Nanobody mutations against a bacterial pyridoxamine 5'-phosphate oxidase domain protein

Our target is a bacterial pyridoxamine 5'-phosphate oxidase N-terminal domain-containing protein: MNDATRLLGEQQYVELTTFRRNGTPVATPVWIAPDGDDLLIVTVDDTGKTKRLAHTARVELRPCDMRGRVDTDAPRYAARARVERGEAAVARVKKAVGAKYGWWYRALTLFEPVLDRLPGRKVRAAIIVTDVELLES

Our starting binder is a nanobody, numbered sequentially along its chain: EVQLVESGGGLVQAGGSLRLSCVASGIEDPMEFMAWYRQPPGNERDWVATISYSVTKYADSVKGRFTVSRDNAKNTLYLQMNSLEPEDTATYYCWDPFPPIWGQGTLVTVSS

Structure prediction before any mutation:
Amino acid sequence: MNDATRLLGEQQYVELTTFRRNGTPVATPVWIAPDGDDLLIVTVDDTGKTKRLAHTARVELRPCDMRGRVDTDAPRYAARARVERGEAAVARVKKAVGAKYGWWYRALTLFEPVLDRLPGRKVRAAIIVTDVELLES
Amino acid sequence: EVQLVESGGGLVQAGGSLRLSCVASGIEDPMEFMAWYRQPPGNERDWVATISYSVTKYADSVKGRFTVSRDNAKNTLYLQMNSLEPEDTATYYCWDPFPPIWGQGTLVTVSS
Repeated sequence: MNDATRLLGEQQYVELTTFRRNGTPVATPVWIAPDGDDLLIVTVDDTGKTKRLAHTARVELRPCDMRGRVDTDAPRYAARARVERGEAAVARVKKAVGAKYGWWYRALTLFEPVLDRLPGRKVRAAIIVTDVELLES
Repeated sequence: EVQLVESGGGLVQAGGSLRLSCVASGIEDPMEFMAWYRQPPGNERDWVATISYSVTKYADSVKGRFTVSRDNAKNTLYLQMNSLEPEDTATYYCWDPFPPIWGQGTLVTVSS
């Protein structure tokens, strides 16, 4: 695990930027957790960020606060990301996120078993972040 | 950028009612899951109510008095609070798990 990956994995909240086909950045706060050499993000599948990752693996990341605010001097990281689906991928990311965020994550999952059975209900997926590199400001 | 902004707090007499709002801005996808928490003075944040789609759940201390609802067209979460008691005094926060952010809160003070 390189230093950039380690430092980013230690952040409480991170702004994940994904890109539209025309290059337009779209940023949203996420929880992020290390697992081996990877950084993992739990997400809802079939959303803007998973659709954008189907077109390009390029992402950028910056630390943010619990309200989603990014300091103007916050470090910026370039990386690659892919979406992994299925029961094993979801279990992996839930374990890593649950280990890092504890009871906050359990509060999130209080209703998941019921919600996962509803028609039209979107399922969880894992975003796997690799090749993290600090960008010069 | 994604933000949650609570409003509707204030001072109210015991037995009174208030309606809190939480407006989400900067969101790209409809929120599936939203919750209300409250933090009494000098205490930790406590769960109050959750809504996901049409499924709602409440903390025992507020059942029958509080109703959570939402308006997806306005990206707004509501908390209707009736029969307020001094123990309901707290800063009320809305929370969204995706993205996992908090609002700044709105203060509710219930006087005897």

All the structures and binding effects here are computed predictions, and none is a laboratory measurement.

We begin with K57R, which is likely detrimental to binding relative to the baseline, our best design so far. Lys57, in the binder's CDR2, lies against Phe111 on a target helix. Arginine keeps the positive charge, but the model finds no reliable pose with it, so we have no new contacts to explain the result. We keep lysine.

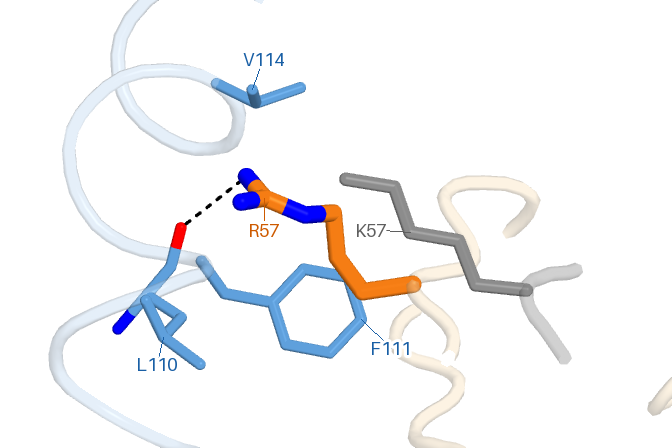
K57R is shown with Leu110, Phe111 and Val114 of the target, with the old side chain gray, the new one orange and target residues blue, as in the other close-ups. In every panel, a dashed line is a polar contact in that particular model; the description keeps to bonds found in a majority of the models.

P97F/F98L, in CDR3, is a predicted gain for binding. Pro97 touches only the target's Leu108, whereas Phe97 also reaches Trp31 and Tyr105 and makes a backbone hydrogen bond to Trp31. Next door, Phe98 spreads over target Val42, Thr43, Val44, Leu108 and Arg124, while the smaller Leu98 meets Trp31 and Arg124. The binder's Asp29 also gains a hydrogen bond to target Thr47 and a salt bridge with Lys49. Moving the ring along the loop may suit this aromatic patch, though we cannot divide the credit. Both mutations enter the baseline.

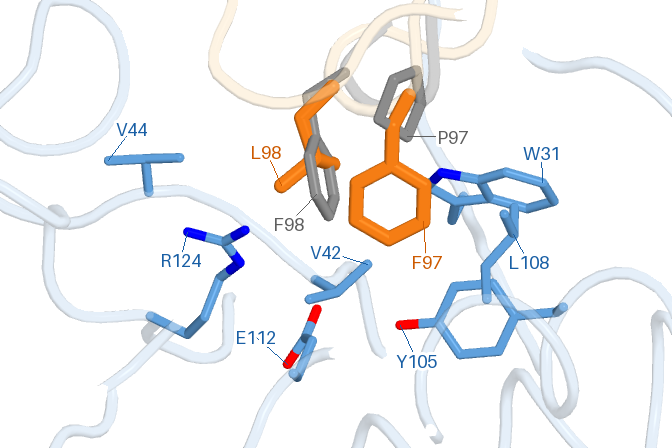
P97F/F98L is shown with target residues including Trp31, Val42, Tyr105, Leu108 and Arg124.

E32F renders the binder more potent at binding the target, according to the prediction. Glu32, in CDR1, forms salt bridges with the target's Arg121 and Arg124. Phenylalanine gives these up and settles against Val44, Leu115 and Leu118. Elsewhere, binder Gln104 gains a hydrogen bond to target Arg67, while Asp29 loses its recent links to Thr47 and Lys49. Water competes for exposed charges, so covering nonpolar surface is plausibly worth more here than the salt bridges. We carry Phe32 forward.

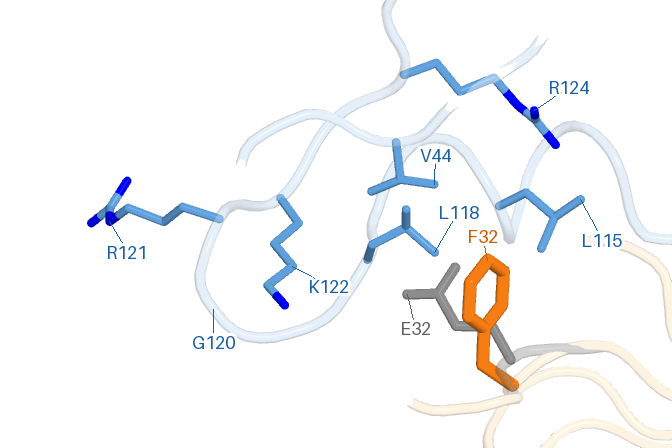
E32F is shown with the target's Val44, Leu115, Leu118, Arg121 and Arg124 among the surrounding residues.

Now set W95A/P100F against the baseline: the predicted advantage goes to the baseline, by a wide margin. In CDR3, Trp95 rests on the target's Trp31 and Leu108, and alanine keeps no stable contact. Pro100 follows target Pro29, Val30 and Trp31, whereas Phe100 meets Trp31 and Trp104 and makes a backbone hydrogen bond to Tyr13. The binder shifts, and Phe97 loses its hydrogen bond to Trp31. Removing a large ring and a rigid proline together may unsettle the loop, so we keep both original residues.

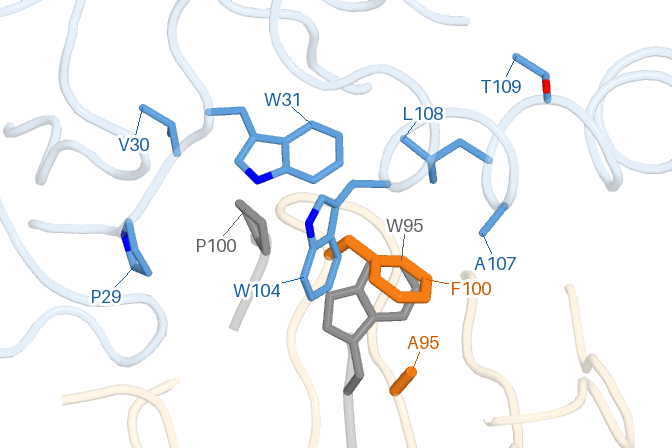
W95A/P100F is shown with target residues including Pro29, Val30, Trp31, Trp104 and Leu108.

Note that F97Q is expected to weaken the complex considerably. In the current baseline, Phe97 touches the target's Trp31 and Leu115 and holds the backbone hydrogen bond to Trp31. Glutamine trades all of this for a hydrogen bond to target Arg124. This single mutation suggests that a polar amide is a poor substitute for a ring among these hydrophobic side chains. Phe97 stays.

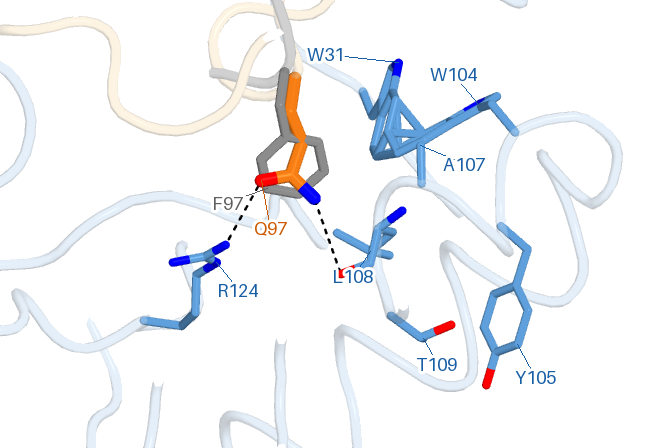
F97Q is shown with target residues including Trp31, Tyr105, Leu108 and Arg124.

Relative to the baseline, F33Y/L98V/P99Y is likely very detrimental to binding. In CDR1, Phe33 sits against the target's Leu108 and Phe111, but Tyr33 here only grazes Glu112 and Arg124. In CDR3, Val98 exchanges leucine's contact with target Val42 for Val44 and a backbone hydrogen bond to Lys49, and Tyr99 adds Thr28 to proline's contact with Pro29. The binder is displaced, and Phe97 again loses its bond to Trp31. Reshaping CDR3 may cause the shift, but no mutation can be blamed individually. The baseline stands.

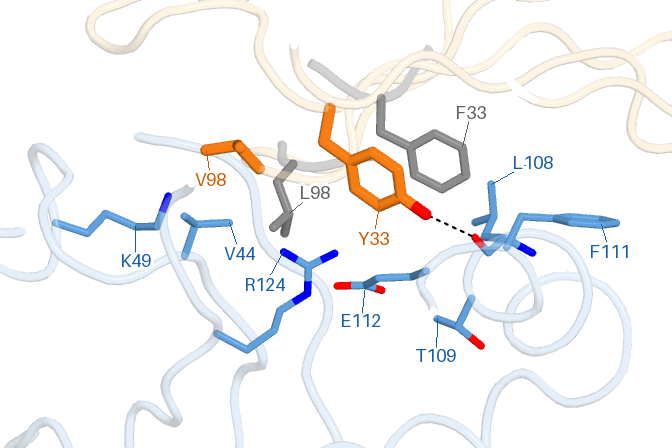
F33Y and L98V are shown with target residues including Val44, Lys49, Leu108, Phe111, Glu112 and Arg124.

T50L/V55Y/W95Y is a large predicted loss for binding. In CDR2, Leu50 touches the target's Phe111 just as threonine does, but Tyr55 gives up valine's contact with that ring and finds no lasting replacement. In CDR3, Tyr95 meets target Trp104 instead of the Trp31 and Leu108 that tryptophan covers. Being aromatic may not be enough at position 95, although the loss at 55 could matter as well. We take none of these forward.

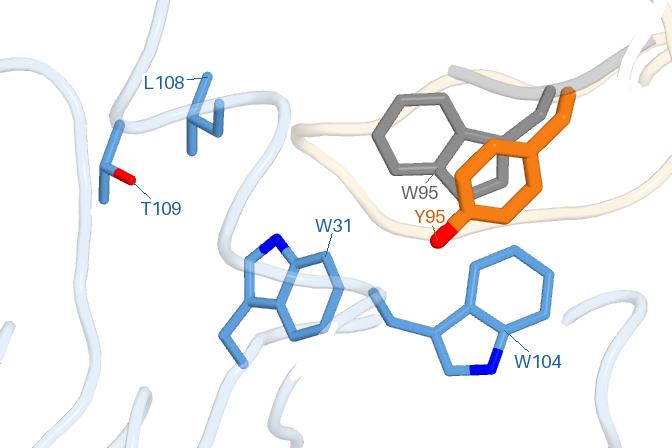
W95Y is shown with the target's Trp31, Trp104, Leu108 and Thr109.

E28D/L98I renders the binder much less potent at binding in the model. Glu28, in CDR1, forms a salt bridge with the target's Arg52. Aspartate keeps it, adds another with Arg20 and touches Val26. Ile98 moves from leucine's partner, target Val42, to Val44, and the binder's Phe32 loses target Leu115. These contacts do not readily explain so large a drop. Isoleucine, like valine, branches close to the backbone and might constrain CDR3 unfavorably, but that is a guess. The baseline is unchanged.

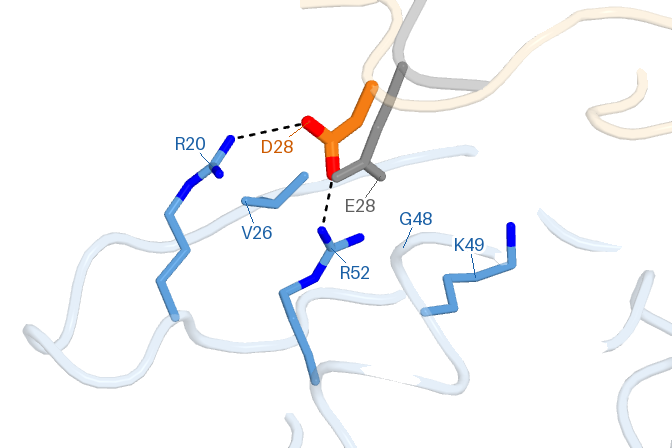
E28D is shown with the target's Arg20, Val26, Gly48, Lys49 and Arg52.

Between F32M/S52D and the baseline, the computed advantage lies with the baseline. Flexible Met32 only brushes the target's Arg121, abandoning the ring's contacts with Val44, Leu115 and Leu118. In CDR2, Asp52 keeps serine's contact with target Phe111 and adds Leu115, which places a charge against a greasy helix face. Either the lost packing or the cost of stripping water from that charge could account for the result. We adopt neither mutation.

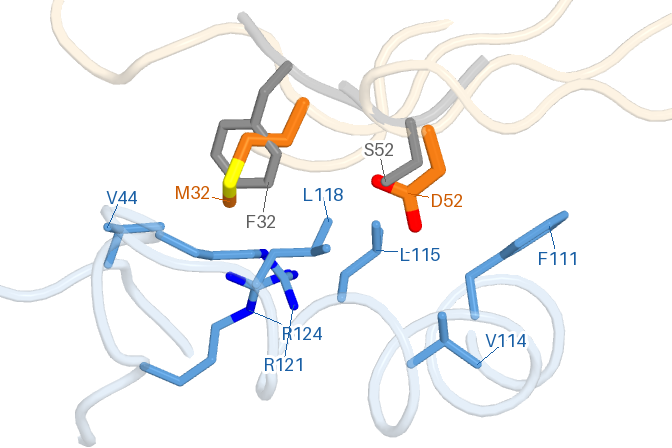
F32M/S52D is shown with target residues including Val44, Phe111, Leu115, Leu118 and Arg121.

T56F/F97V is expected to weaken the complex substantially. Position 56, in CDR2, has no persistent target contact as either threonine or phenylalanine. Val97 preserves the backbone hydrogen bond to the target's Trp31, but its side chain touches Leu108 in place of Trp31 and Leu115. Taken with the glutamine result, this suggests that position 97 needs the ring's broad surface, although T56F could act indirectly. We retain the baseline.

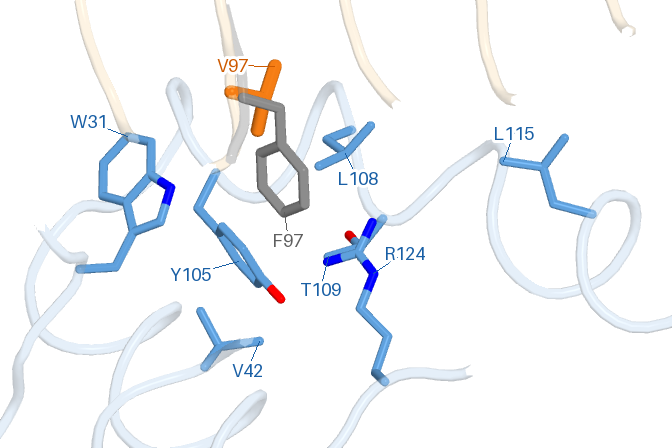
F97V is shown with target residues including Trp31, Tyr105, Leu108 and Leu115.

F33Y/S52A/T56L is likely beneficial for binding relative to the baseline. Where Phe33 touches the target's Leu108 and Phe111, Tyr33 hydrogen-bonds to the backbone of both and lies along Thr109, Phe111, Glu112 and Leu115. Position 52 moves from target Phe111 to Leu115 as serine becomes alanine, and position 56 still makes no regular contact. The binder's Trp47 also gains contact with Phe111, and its Tyr53 bonds to the backbone of target Lys122. We saw F33Y in a variant that fared poorly, so its fit may depend on an undisturbed CDR3. All three mutations join the baseline, with the credit unresolved.

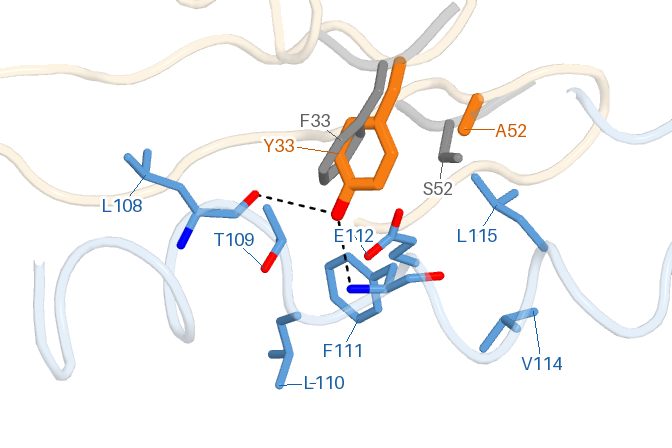
F33Y and S52A are shown with the target helix from Leu108 to Leu115, including Thr109, Phe111 and Glu112.

Y33M/V55I is a predicted loss for binding. Met33 keeps only the target's Phe111, giving up tyrosine's hydrogen bonds and wider reach along the helix. Val55 now touches target Val114, Leu115 and Leu118, whereas Ile55 meets Phe111 and Val114. The binder's framework residues Tyr37 and Trp47 lose their contacts with target Leu108 and Phe111, respectively. A looser hold on this helix is a reasonable explanation, and we keep Tyr33 and Val55.

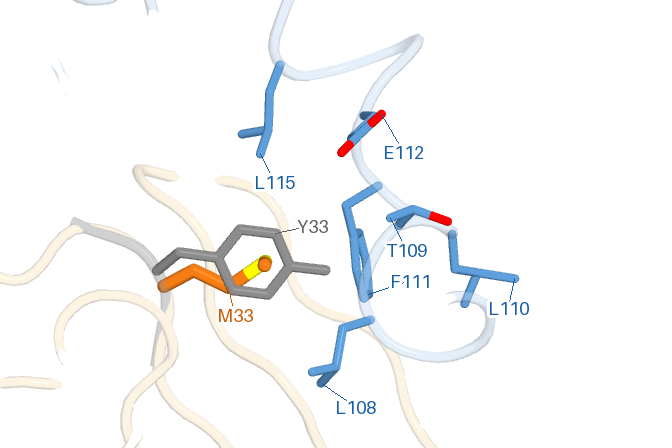
Y33M is shown with target residues including Leu108, Thr109, Phe111, Glu112 and Leu115.

F32Y/Y33F renders the binder less potent at binding, as modelled. In effect, a hydroxyl moves to the neighboring ring. Phe32 now lies against the target's Val44 and Arg124, while Tyr32 makes only glancing contact with Val44. Phe33 retains target Phe111 and Leu115 but lacks tyrosine's hydrogen bonds. The hydroxyl appears more useful at 33, where it has backbone partners, though the paired mutations leave this uncertain. The baseline remains.

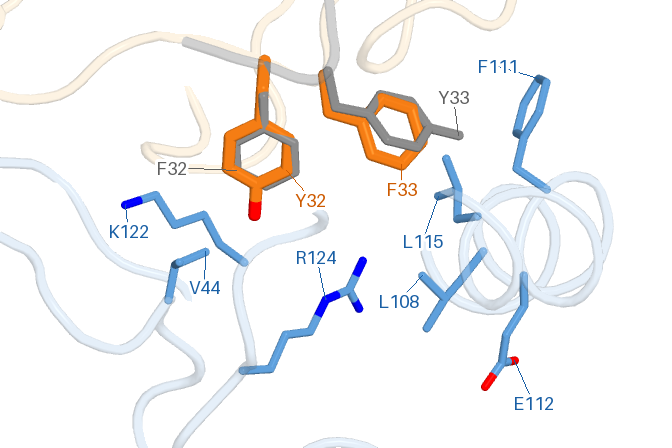
F32Y/Y33F is shown with target residues including Val44, Leu108, Phe111, Leu115 and Arg124.

For F32E versus the baseline, the predicted advantage is to the baseline. The restored glutamate does not recover its original salt bridges. It merely skims the target's Lys122, and the ring's contacts with Val44 and Arg124 disappear. The binder's Tyr53 also loses its packing against Lys122. This single reversal supports the preference for phenylalanine in a different background, so Phe32 stays.

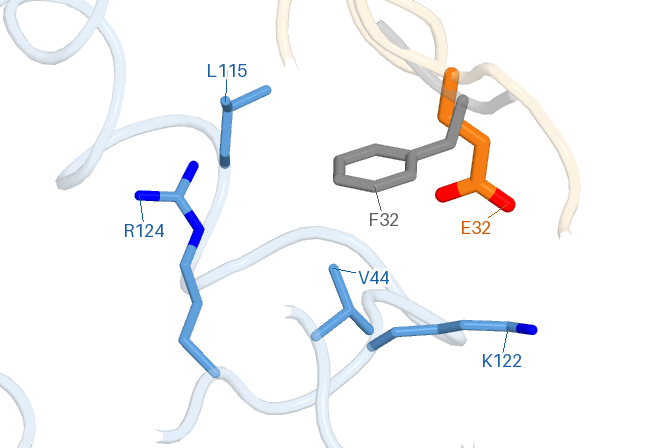
F32E is shown with the target's Val44, Leu115, Lys122 and Arg124.

Note that F32E/P100M is expected to weaken the complex greatly. Glu32 has no consistent contact in place of the ring's Val44 and Arg124. Met100 keeps the target's Trp31 and reaches Val42, but leaves proline's other partners, Pro29 and Val30. The binder's Phe97 loses its bond to Trp31, just as in the other variant that replaces Pro100. Since F32E alone costs less, P100M probably adds harm, perhaps by loosening the loop. We keep neither.

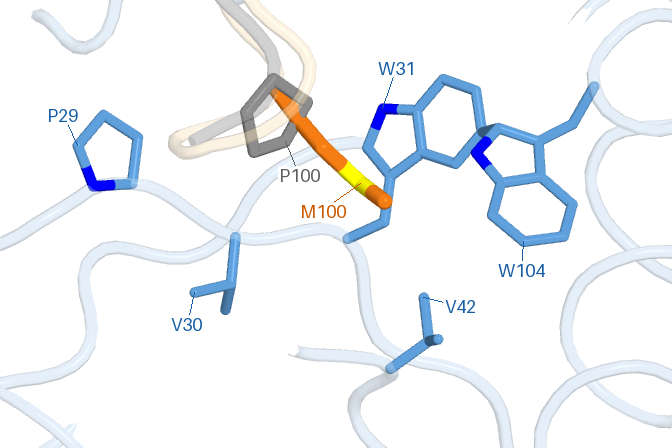
P100M is shown with the target's Pro29, Val30, Trp31, Val42 and Trp104.

The best design overall carries E32F/F33Y/S52A/T56L/P97F/F98L. It is predicted to bind far better than the start, with a confidently modelled interface. Its sequence is: EVQLVESGGGLVQAGGSLRLSCVASGIEDPMFYMAWYRQPPGNERDWVATIAYSVLKYADSVKGRFTVSRDNAKNTLYLQMNSLEPEDTATYYCWDFLPPIWGQGTLVTVSS

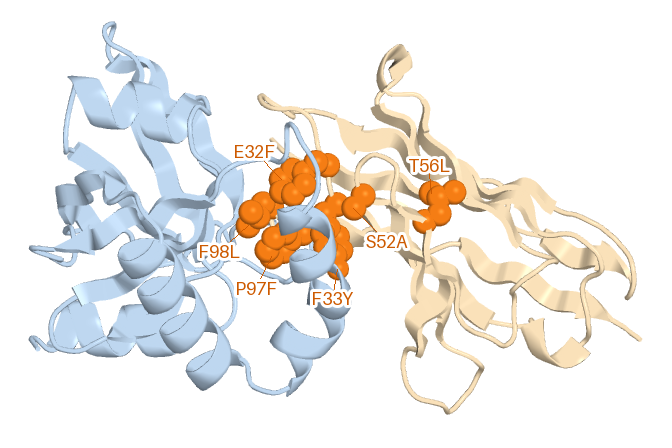
The whole final complex is shown with the target pale blue, the binder pale orange and the side chains that differ from the start as orange spheres.

So what does this target want? The predictions favor a binder that covers the hydrophobic helical surface from Leu108 to Leu118 and the patch around Trp31. Single mutations give the firmest evidence, and they favor phenylalanine over a polar residue at binder positions 32 and 97, and lysine over arginine at 57. Combined mutations point to tyrosine at 33, bonded to the helix backbone, with compact, uncharged residues at 52 and 55. In CDR3 they favor tryptophan at 95, leucine at 98 and the prolines at 99 and 100. The best design also keeps Glu28 paired with target Arg52 and Trp102 bonded backbone to backbone with target Met66, while Leu56 has no evident role in contact.

The predictions argue against trading the rings at 32, 33, 95 and 97 for smaller or polar side chains, and more tentatively against valine or isoleucine at 98 and a charge at 52. Above all, they favor preserving hydrophobic packing and the shape of CDR3 over collecting extra salt bridges.